# Mutating a minibinder against a bacterial DUF6933 protein

Target, a bacterial DUF6933 domain-containing protein (possibly a single domain of it): MKIRATSKLLNISGIASIKDESDPCETLPGEWYAGIMSLLRPGKFAVHFLHYPTYISIFIPGKSLNKLIPLLPQKVSSYLKRNGYSKLESSFQLNTSPEIFATNSRRMLGHMNQIKYALEYHFAIAYSIEEINFEHIEDQYLKYLFGGKYKGRNYIRPRDQLDNFLIQHTIDKQ

Starting design, a 66-residue minibinder: SLLDNPKYRSGVLDMGSRQILAEAEDSPPAARTEENILALVRRYLPDFSPADQRRIARGLFEEVSQ

In silico complex, binder last:
């Protein structure tokens, strides 16, 4: 399982920055971009895991990547099941050993920063952190538009990406 | 207000606009009226002023009407 973490997350986690220059994988299992965000309460953070090429998002409370990566397989499995994509679970290869690298994509970092600032606003106005429903946020992002400016209409929806992989998976089984 | 901070305002506006466009793209073309988009703006961007909401809705309506 390939993880590409931001410099801030690597530093907070005490993990060395290791570069991997390989081209992005356009198929499953893909790779996970990881960044840290504040819940705007003292000592309260979450890590945003953004998948390529599906663009699905998983949020896990905490700040130590080594402690959070072991939770990611169950979180992804739960996400796929509740959204009707359980047939893709094996294609994500969730039970493979993690490999942690620095981020290598300005595009993916841009997406993560936009999400970070918008969600931090919502965390700031929430009554309490206990009212933050990360599974609901993850499910809302399934329909989100990633990519180019809305005028260009060159955007990517995680739902469309998952639907396409599910169709291809069904074809491959025939 | 927190929306006086340009960082939060820009991020909230961009995320809300993308959510509204996503819902508009899922609706029939006949339902993509400025009135219906304004209703979405009020739902996704409730902390913006009514004047700003109308301005945002008109801009998004022009986008989906192309």
């Amino acid at each position: 399982m390939k993880i590409r973490a931001t410099s801030k997350l690597l530093n907070i986690s005490g993990i060395a920055s290791i570069k991997d220059e390989s081209d992005p994988c356009e198929t499953l299992p893909g790779e996970w971009y990881a960044g840290i965000m504040s819940l705007l309460r003292p000592g309260k953070f979450a890590v945003h895991f953004l998948h390529y090429p599906t663009y699905i998002s998983i949020f896990i409370p905490g700040k130590s990547l080594n402690k959070l990566i072991p939770l990611l397989p169950q979180k992804v499995s739960s996400y796929l099941k509740r959204n009707g994509y359980s047939k893709l679970e094996s294609s994500f290869q969730l039970n493979t050993s993690p490999e942690i690298f620095a981020t290598n994509s300005r595009r993916m970092l841009g997406h993560m920063n936009q999400i970070k600032y918008a969600l931090e606003y919502h965390f700031a106005i929430a009554y309490s952190i206990e009212e933050i429903n990360f599974e609901h946020i993850e499910d809302q992002y399934l329909k989100y538009l990633f990519g180019g400016k809305y005028k260009g209409r060159n955007y990517i929806r995680p739902r469309d990406q998952l639907d396409n992989f599910l169709i291809q998976h069904t074809i491959d089984k025939q | 207000s927190l929306l006086d901070n340009p960082k939060y305002r820009s991020g909230v506006l961009d995320m809300g606009s993308r959510q509204i466009l996503a819902e508009a793209e899922d609706s029939p073309p006949a339902a993509r009226t400025e009135e219906n988009i304004l209703a979405l703006v009020r739902r996704y961007l409730p902390d913006f002023s009514p004047a700003d909401q109308r301005r945002i809705a008109r801009g998004l309506f022009e986008e989906v009407s192309q």

The site is rich in tyrosine. Target Tyr117 and Tyr121 lie on a helix, while a loop presents Tyr144, Leu145 and Tyr150, with Arg153, Arg157 and Arg159 nearby. The binder lays its first helix across this surface, with further contacts from its loops and third helix. Binder residues run from 1 to 66, and every residue numbered above 100 is the target's.

All structures and outcomes here come from comparing computed models, and none is measured. Each candidate is built on, and judged against, the best design so far, called the incumbent.

## 1. R18N

R18N is predicted to be harmless, and the incumbent stays. In helix 1, binder Arg18 rests on target Tyr144 and Leu145 and hydrogen-bonds to the backbone of Leu145 and Gly147. Asparagine keeps all but the Gly147 bond, while binder Ala22 gains contact with Lys143. A shorter polar side chain apparently suffices.

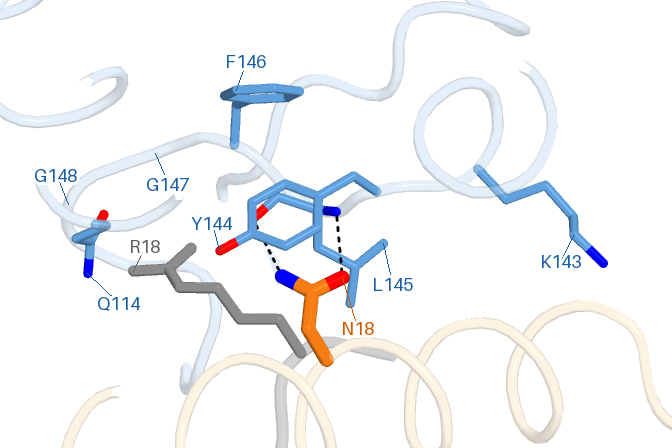
R18N near target Tyr144, Leu145 and Gly147, with the old side chain gray, the new one orange and target residues blue. These views use one predicted model apiece and draw its polar contacts as dashes; the text counts only contacts that most of the models share.

## 2. D4R + K7R

With D4R + K7R, the candidate ranks lower. Binder Asp4, in the opening loop, has no steady target contact, and Lys7, in helix 1, lies against Tyr117. The variant cannot be placed reliably, so contacts offer no explanation.

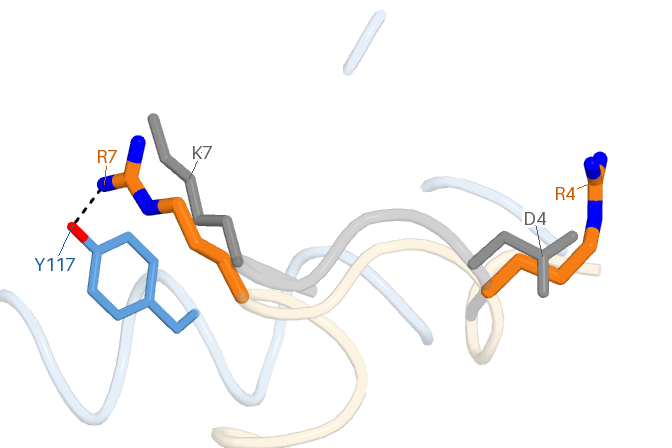
D4R and K7R with target Tyr117.

## 3. Y8H + E63A

Y8H + E63A is predicted to be harmful. Binder Tyr8 in helix 1 only grazes target Leu40, Tyr117 and Glu120, while Glu63 in helix 3 leans on Tyr150 and Lys151. Both side chains shrink, but the resulting pose is too uncertain to show which loss matters.

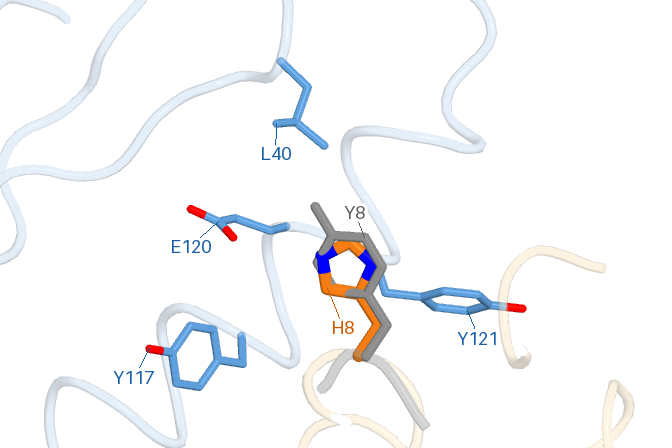
Y8H with target Leu40, Tyr117, Glu120 and Tyr121.

## 4. L3V + D47N

The L3V + D47N candidate ranks lower. Both binder loop residues meet target Tyr121, Leu3 by packing and Asp47 through a hydrogen bond. Valine has less reach and asparagine lacks the charge, but without a dependable pose neither can be blamed.

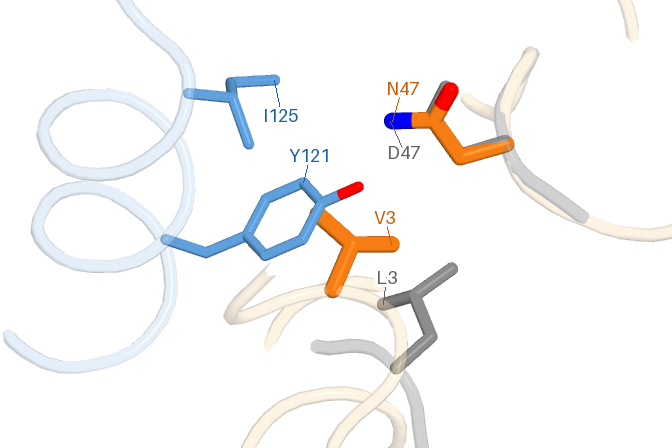
L3V and D47N, laid onto the earlier design's pose, with target Tyr121 and Ile125.

## 5. L3M + K7W

L3M + K7W weakens the modelled interaction. Binder Leu3 and Lys7 sit against Tyr121 and Tyr117, respectively. Methionine and tryptophan can both suit aromatic neighbors, yet no convincing arrangement emerges, and the cause stays open.

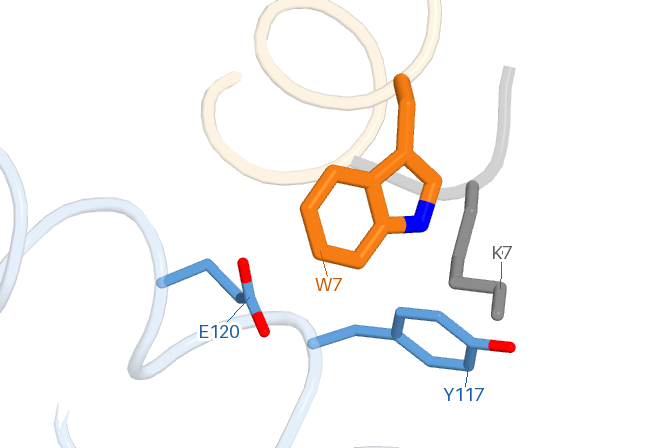
K7W with target Tyr117 and Glu120.

## 6. M15H + S65W

M15H + S65W makes the modelled interaction much stronger, and this candidate becomes the incumbent. In helix 1, binder Met15 nestles against Ala118, Tyr141 and Tyr144. Histidine keeps those neighbors, reaches Ile115 and hydrogen-bonds to Tyr141. Elsewhere, binder Tyr8 gains a hydrogen bond to Glu120, and Ala22 meets Lys143.

A ring that both packs and hydrogen-bonds plausibly suits this tyrosine-lined spot. Position 65 in helix 3 has no steady target contact before or after, but the mutations arrive together, so histidine's share is unproven.

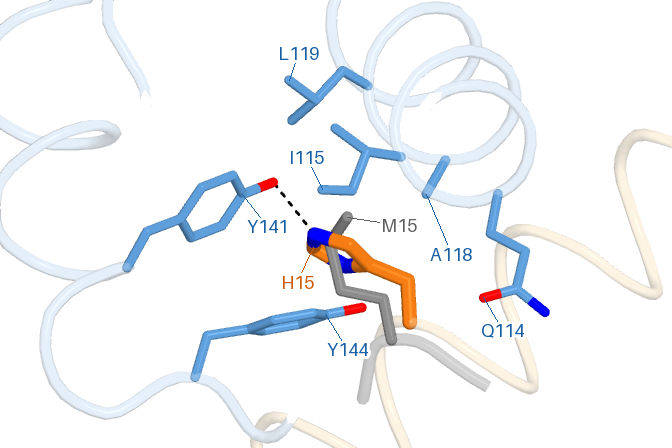
M15H among target Ile115, Ala118, Tyr141 and Tyr144.

## 7. E63F

E63F is predicted to be very harmful. Binder Glu63 lies against Tyr150, whereas phenylalanine finds no lasting partner, and binder Arg18 loses its Gly147 bond. Beside target Lys149 and Lys151, an acidic side chain may fit better than a hydrophobic ring, although no salt bridge is seen.

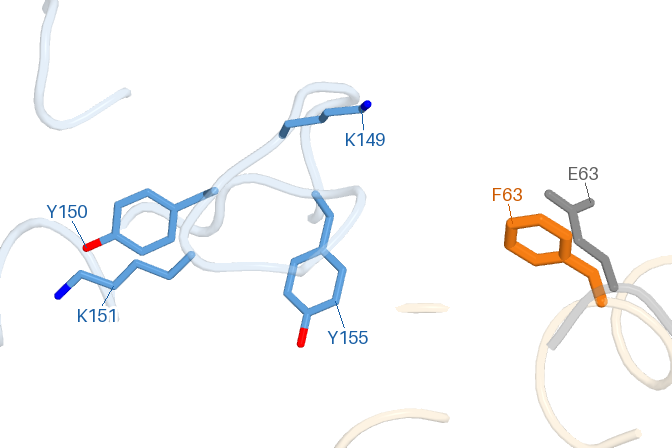
E63F with target Lys149, Tyr150, Lys151 and Tyr155.

## 8. L2N + E63W

L2N + E63W ranks far lower. It replaces the binder's loop residue Leu2, which contacts Tyr121, with a polar one, and puts a large ring in place of the glutamate beside Tyr150. The pose is unreliable. The result echoes E63F, but L2N may also contribute.

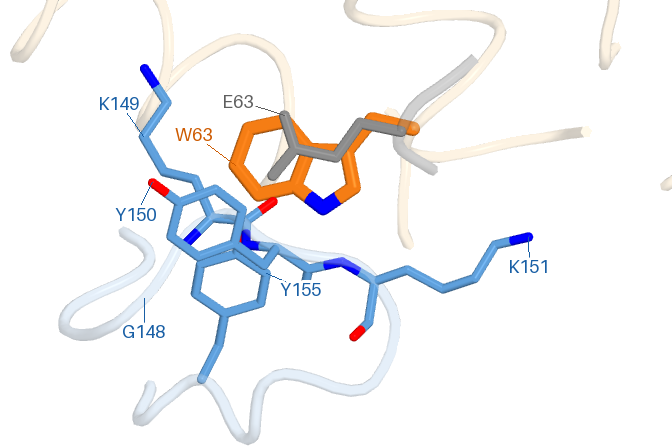
E63W, laid onto the earlier design's pose, near target Lys149, Tyr150 and Lys151.

## 9. D14H + A22Y

Under D14H + A22Y, the modelled interaction gets much weaker. In helix 1, binder Asp14 touches and hydrogen-bonds to Gln114, and Ala22 fits against Lys143 and Leu145. Histidine might disturb the bond, or tyrosine might crowd the interface. The model settles on no trustworthy pose to separate these possibilities.

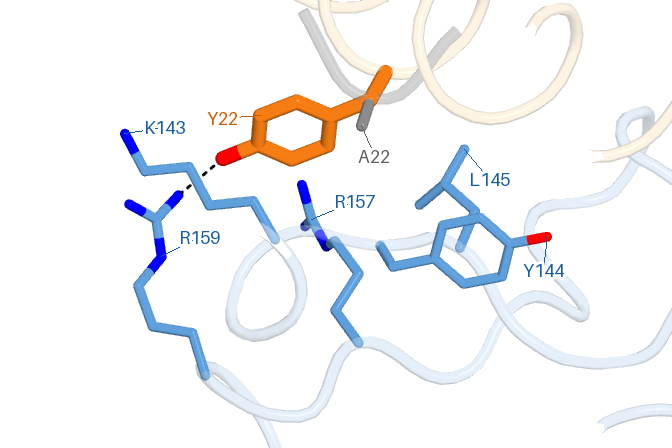
A22Y near target Lys143, Tyr144 and Leu145.

## 10. K7R

K7R, now alone, ranks lower. Arginine rests on Tyr117 just as binder Lys7 does, and the only contact lost is between binder Ala22 and Lys143. This hardly explains the drop, but it shows that keeping a charge does not make a mutation neutral.

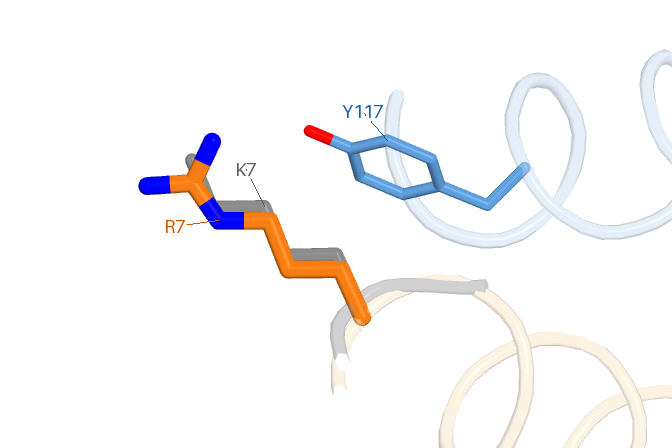
K7R beside target Tyr117.

## 11. D47P

D47P leaves the ranking about the same and is not carried forward. Binder Asp47 both touches and hydrogen-bonds to Tyr121. Proline keeps only the packing, while binder Glu25 gains contact with Arg157. The hydrogen bond therefore looks dispensable, at least with proline in this loop.

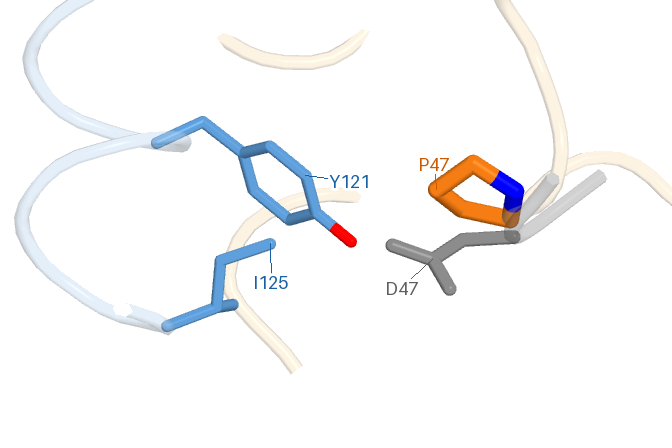
D47P with target Tyr121 and Ile125.

## 12. G11A

G11A is predicted to be helpful and joins the incumbent. Binder Gly11, in helix 1, only brushes Gln114, Tyr117 and Ala118. Alanine's methyl group settles against Tyr117, although binder Glu63 loses contact with Tyr150. The likely benefit is a small gap filled, perhaps aided by alanine's greater preference for helices.

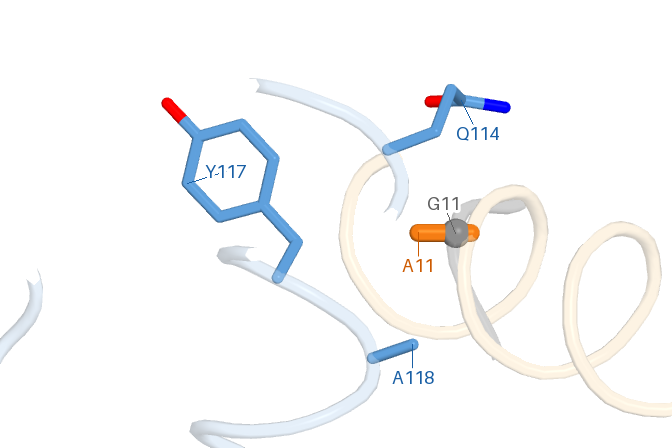
G11A with target Gln114, Tyr117 and Ala118.

## 13. E23W + D26S

The modelled interaction weakens with E23W + D26S. In helix 1, binder Glu23 forms a salt bridge with Lys143, and Asp26 pairs with Arg157 and Arg159. Neither replacement holds a target contact. Binder His15 also loses Ile115, and Arg18 loses its Leu145 packing and Gly147 bond. Removing two acids opposite a basic patch is a plausible cause, though their shares are unknown.

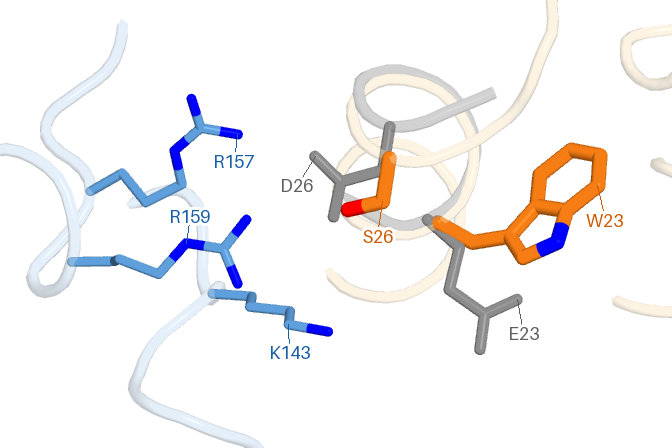
E23W and D26S with target Lys143, Arg157 and Arg159.

## 14. A24L + R55Q

A24L + R55Q ranks higher, and both mutations pass into the incumbent. Binder Ala24 in helix 1 has no steady target contact, and leucine only skims Tyr150. Position 55 in helix 3 makes no steady contact with either side chain. Binder Glu25 gains packing on Arg157, while Arg18 loses it on Leu145. These small shifts do not clearly account for the gain, and neither mutation can be credited alone.

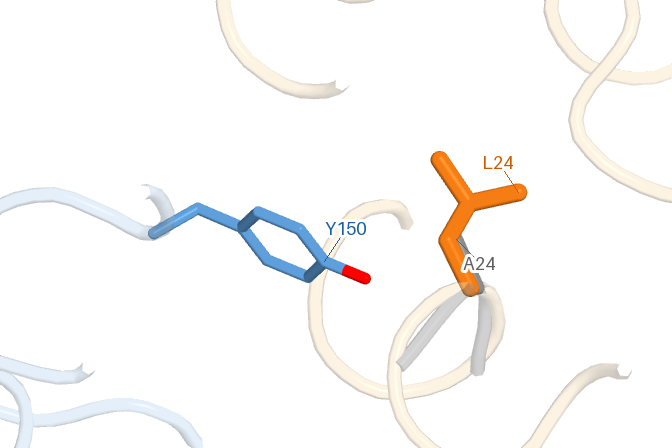
A24L near target Tyr150.

## 15. L2F + D26V

L2F + D26V makes the modelled interaction far weaker. Binder Phe2 keeps leucine's contact with Tyr121 and adds target Leu40 and Ala124, but Val26 gives up the salt bridges to Arg157 and Arg159. The pose shifts, separating binder Arg18 from Gly147, Leu21 from Tyr150 and Ala22 from Lys143. Either the larger ring or the missing charge could be responsible. Extra contacts at one position need not improve the whole interface.

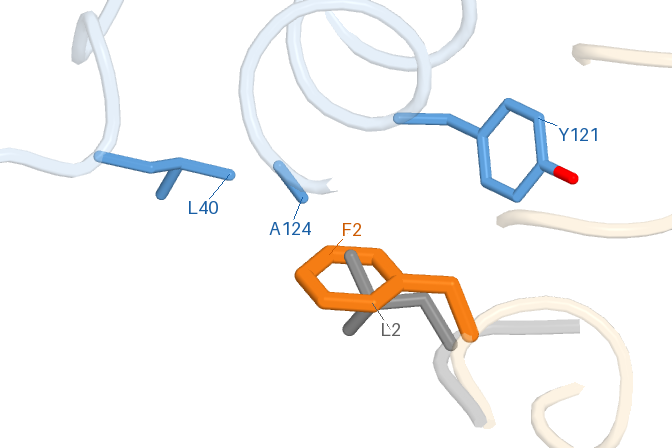
L2F with target Leu40, Tyr121 and Ala124.

## 16. L3E + L24F

L3E + L24F is predicted to be harmful. Glutamate loses binder Leu3's contact with Tyr121, and phenylalanine loses Leu24's light touch on Tyr150. Binder Tyr8 gains Tyr121 but drops its Glu120 bond, Arg18 regains packing on Leu145, and Glu25 parts from Tyr155. A charged group is probably a poor substitute for leucine against a ring, though L24F may share the cost.

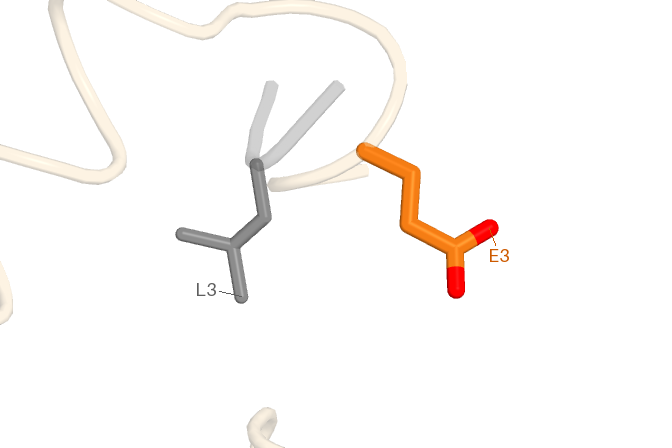
L3E, with the old binder laid onto the new pose and no target residue close enough to draw.

## 17. R18M

R18M ranks lower, so the incumbent stands. Methionine packs against Tyr144 and Leu145, but cannot make binder Arg18's hydrogen bonds to the Leu145 and Gly147 backbone. Binder Glu25 also loses contact with Arg157. Asparagine, tolerated in an earlier background, keeps the Leu145 bond, which suggests that hydrogen bonding matters more here than length or charge.

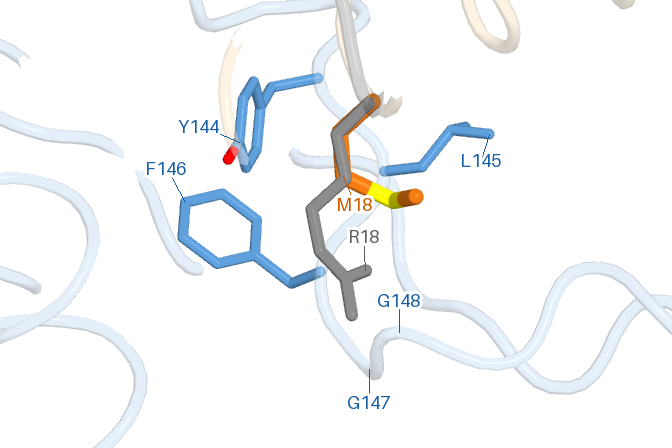
R18M with target Tyr144, Leu145 and Gly147.

## What this target wants from a binder

The best design is candidate 14, carrying G11A + M15H + A24L + R55Q + S65W. It ranks far higher than the start, and its predicted interface is confident.

Final sequence: SLLDNPKYRSAVLDHGSRQILAELEDSPPAARTEENILALVRRYLPDFSPADQRQIARGLFEEVWQ

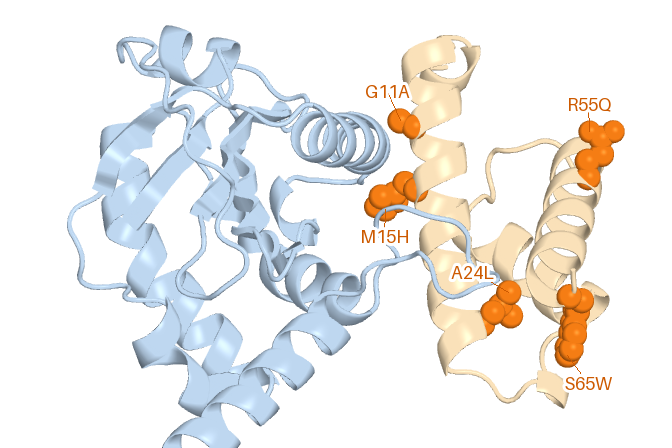
The final complex, with the target pale blue, the binder pale orange and side chains that differ from the start as orange spheres.

Binder helix 1 carries most of the interface. Against the target's helix, the predictions favor alanine over glycine and lysine over arginine at positions 11 and 7, both on Tyr117. Binder Tyr8 bonds to Glu120, while Leu2, Leu3 and Val12 cover Tyr121. Position 47 accepts aspartate or proline.

In the middle, they favor histidine at position 15, packing and bonding to Tyr141, although it is tested only with S65W. Position 18 appears to need a hydrogen-bond donor for the Leu145 backbone. Further along, the favored design keeps Leu21 on Tyr150, a small Ala22, and the acids Glu25 and Asp26 opposite Arg153, Arg157 and Arg159.

The predictions argue most directly against arginine at 7, methionine at 18 and phenylalanine in place of Glu63. Evidence from paired mutations also cautions against replacing Leu2 or Leu3, enlarging Ala22 and removing the charge at 26.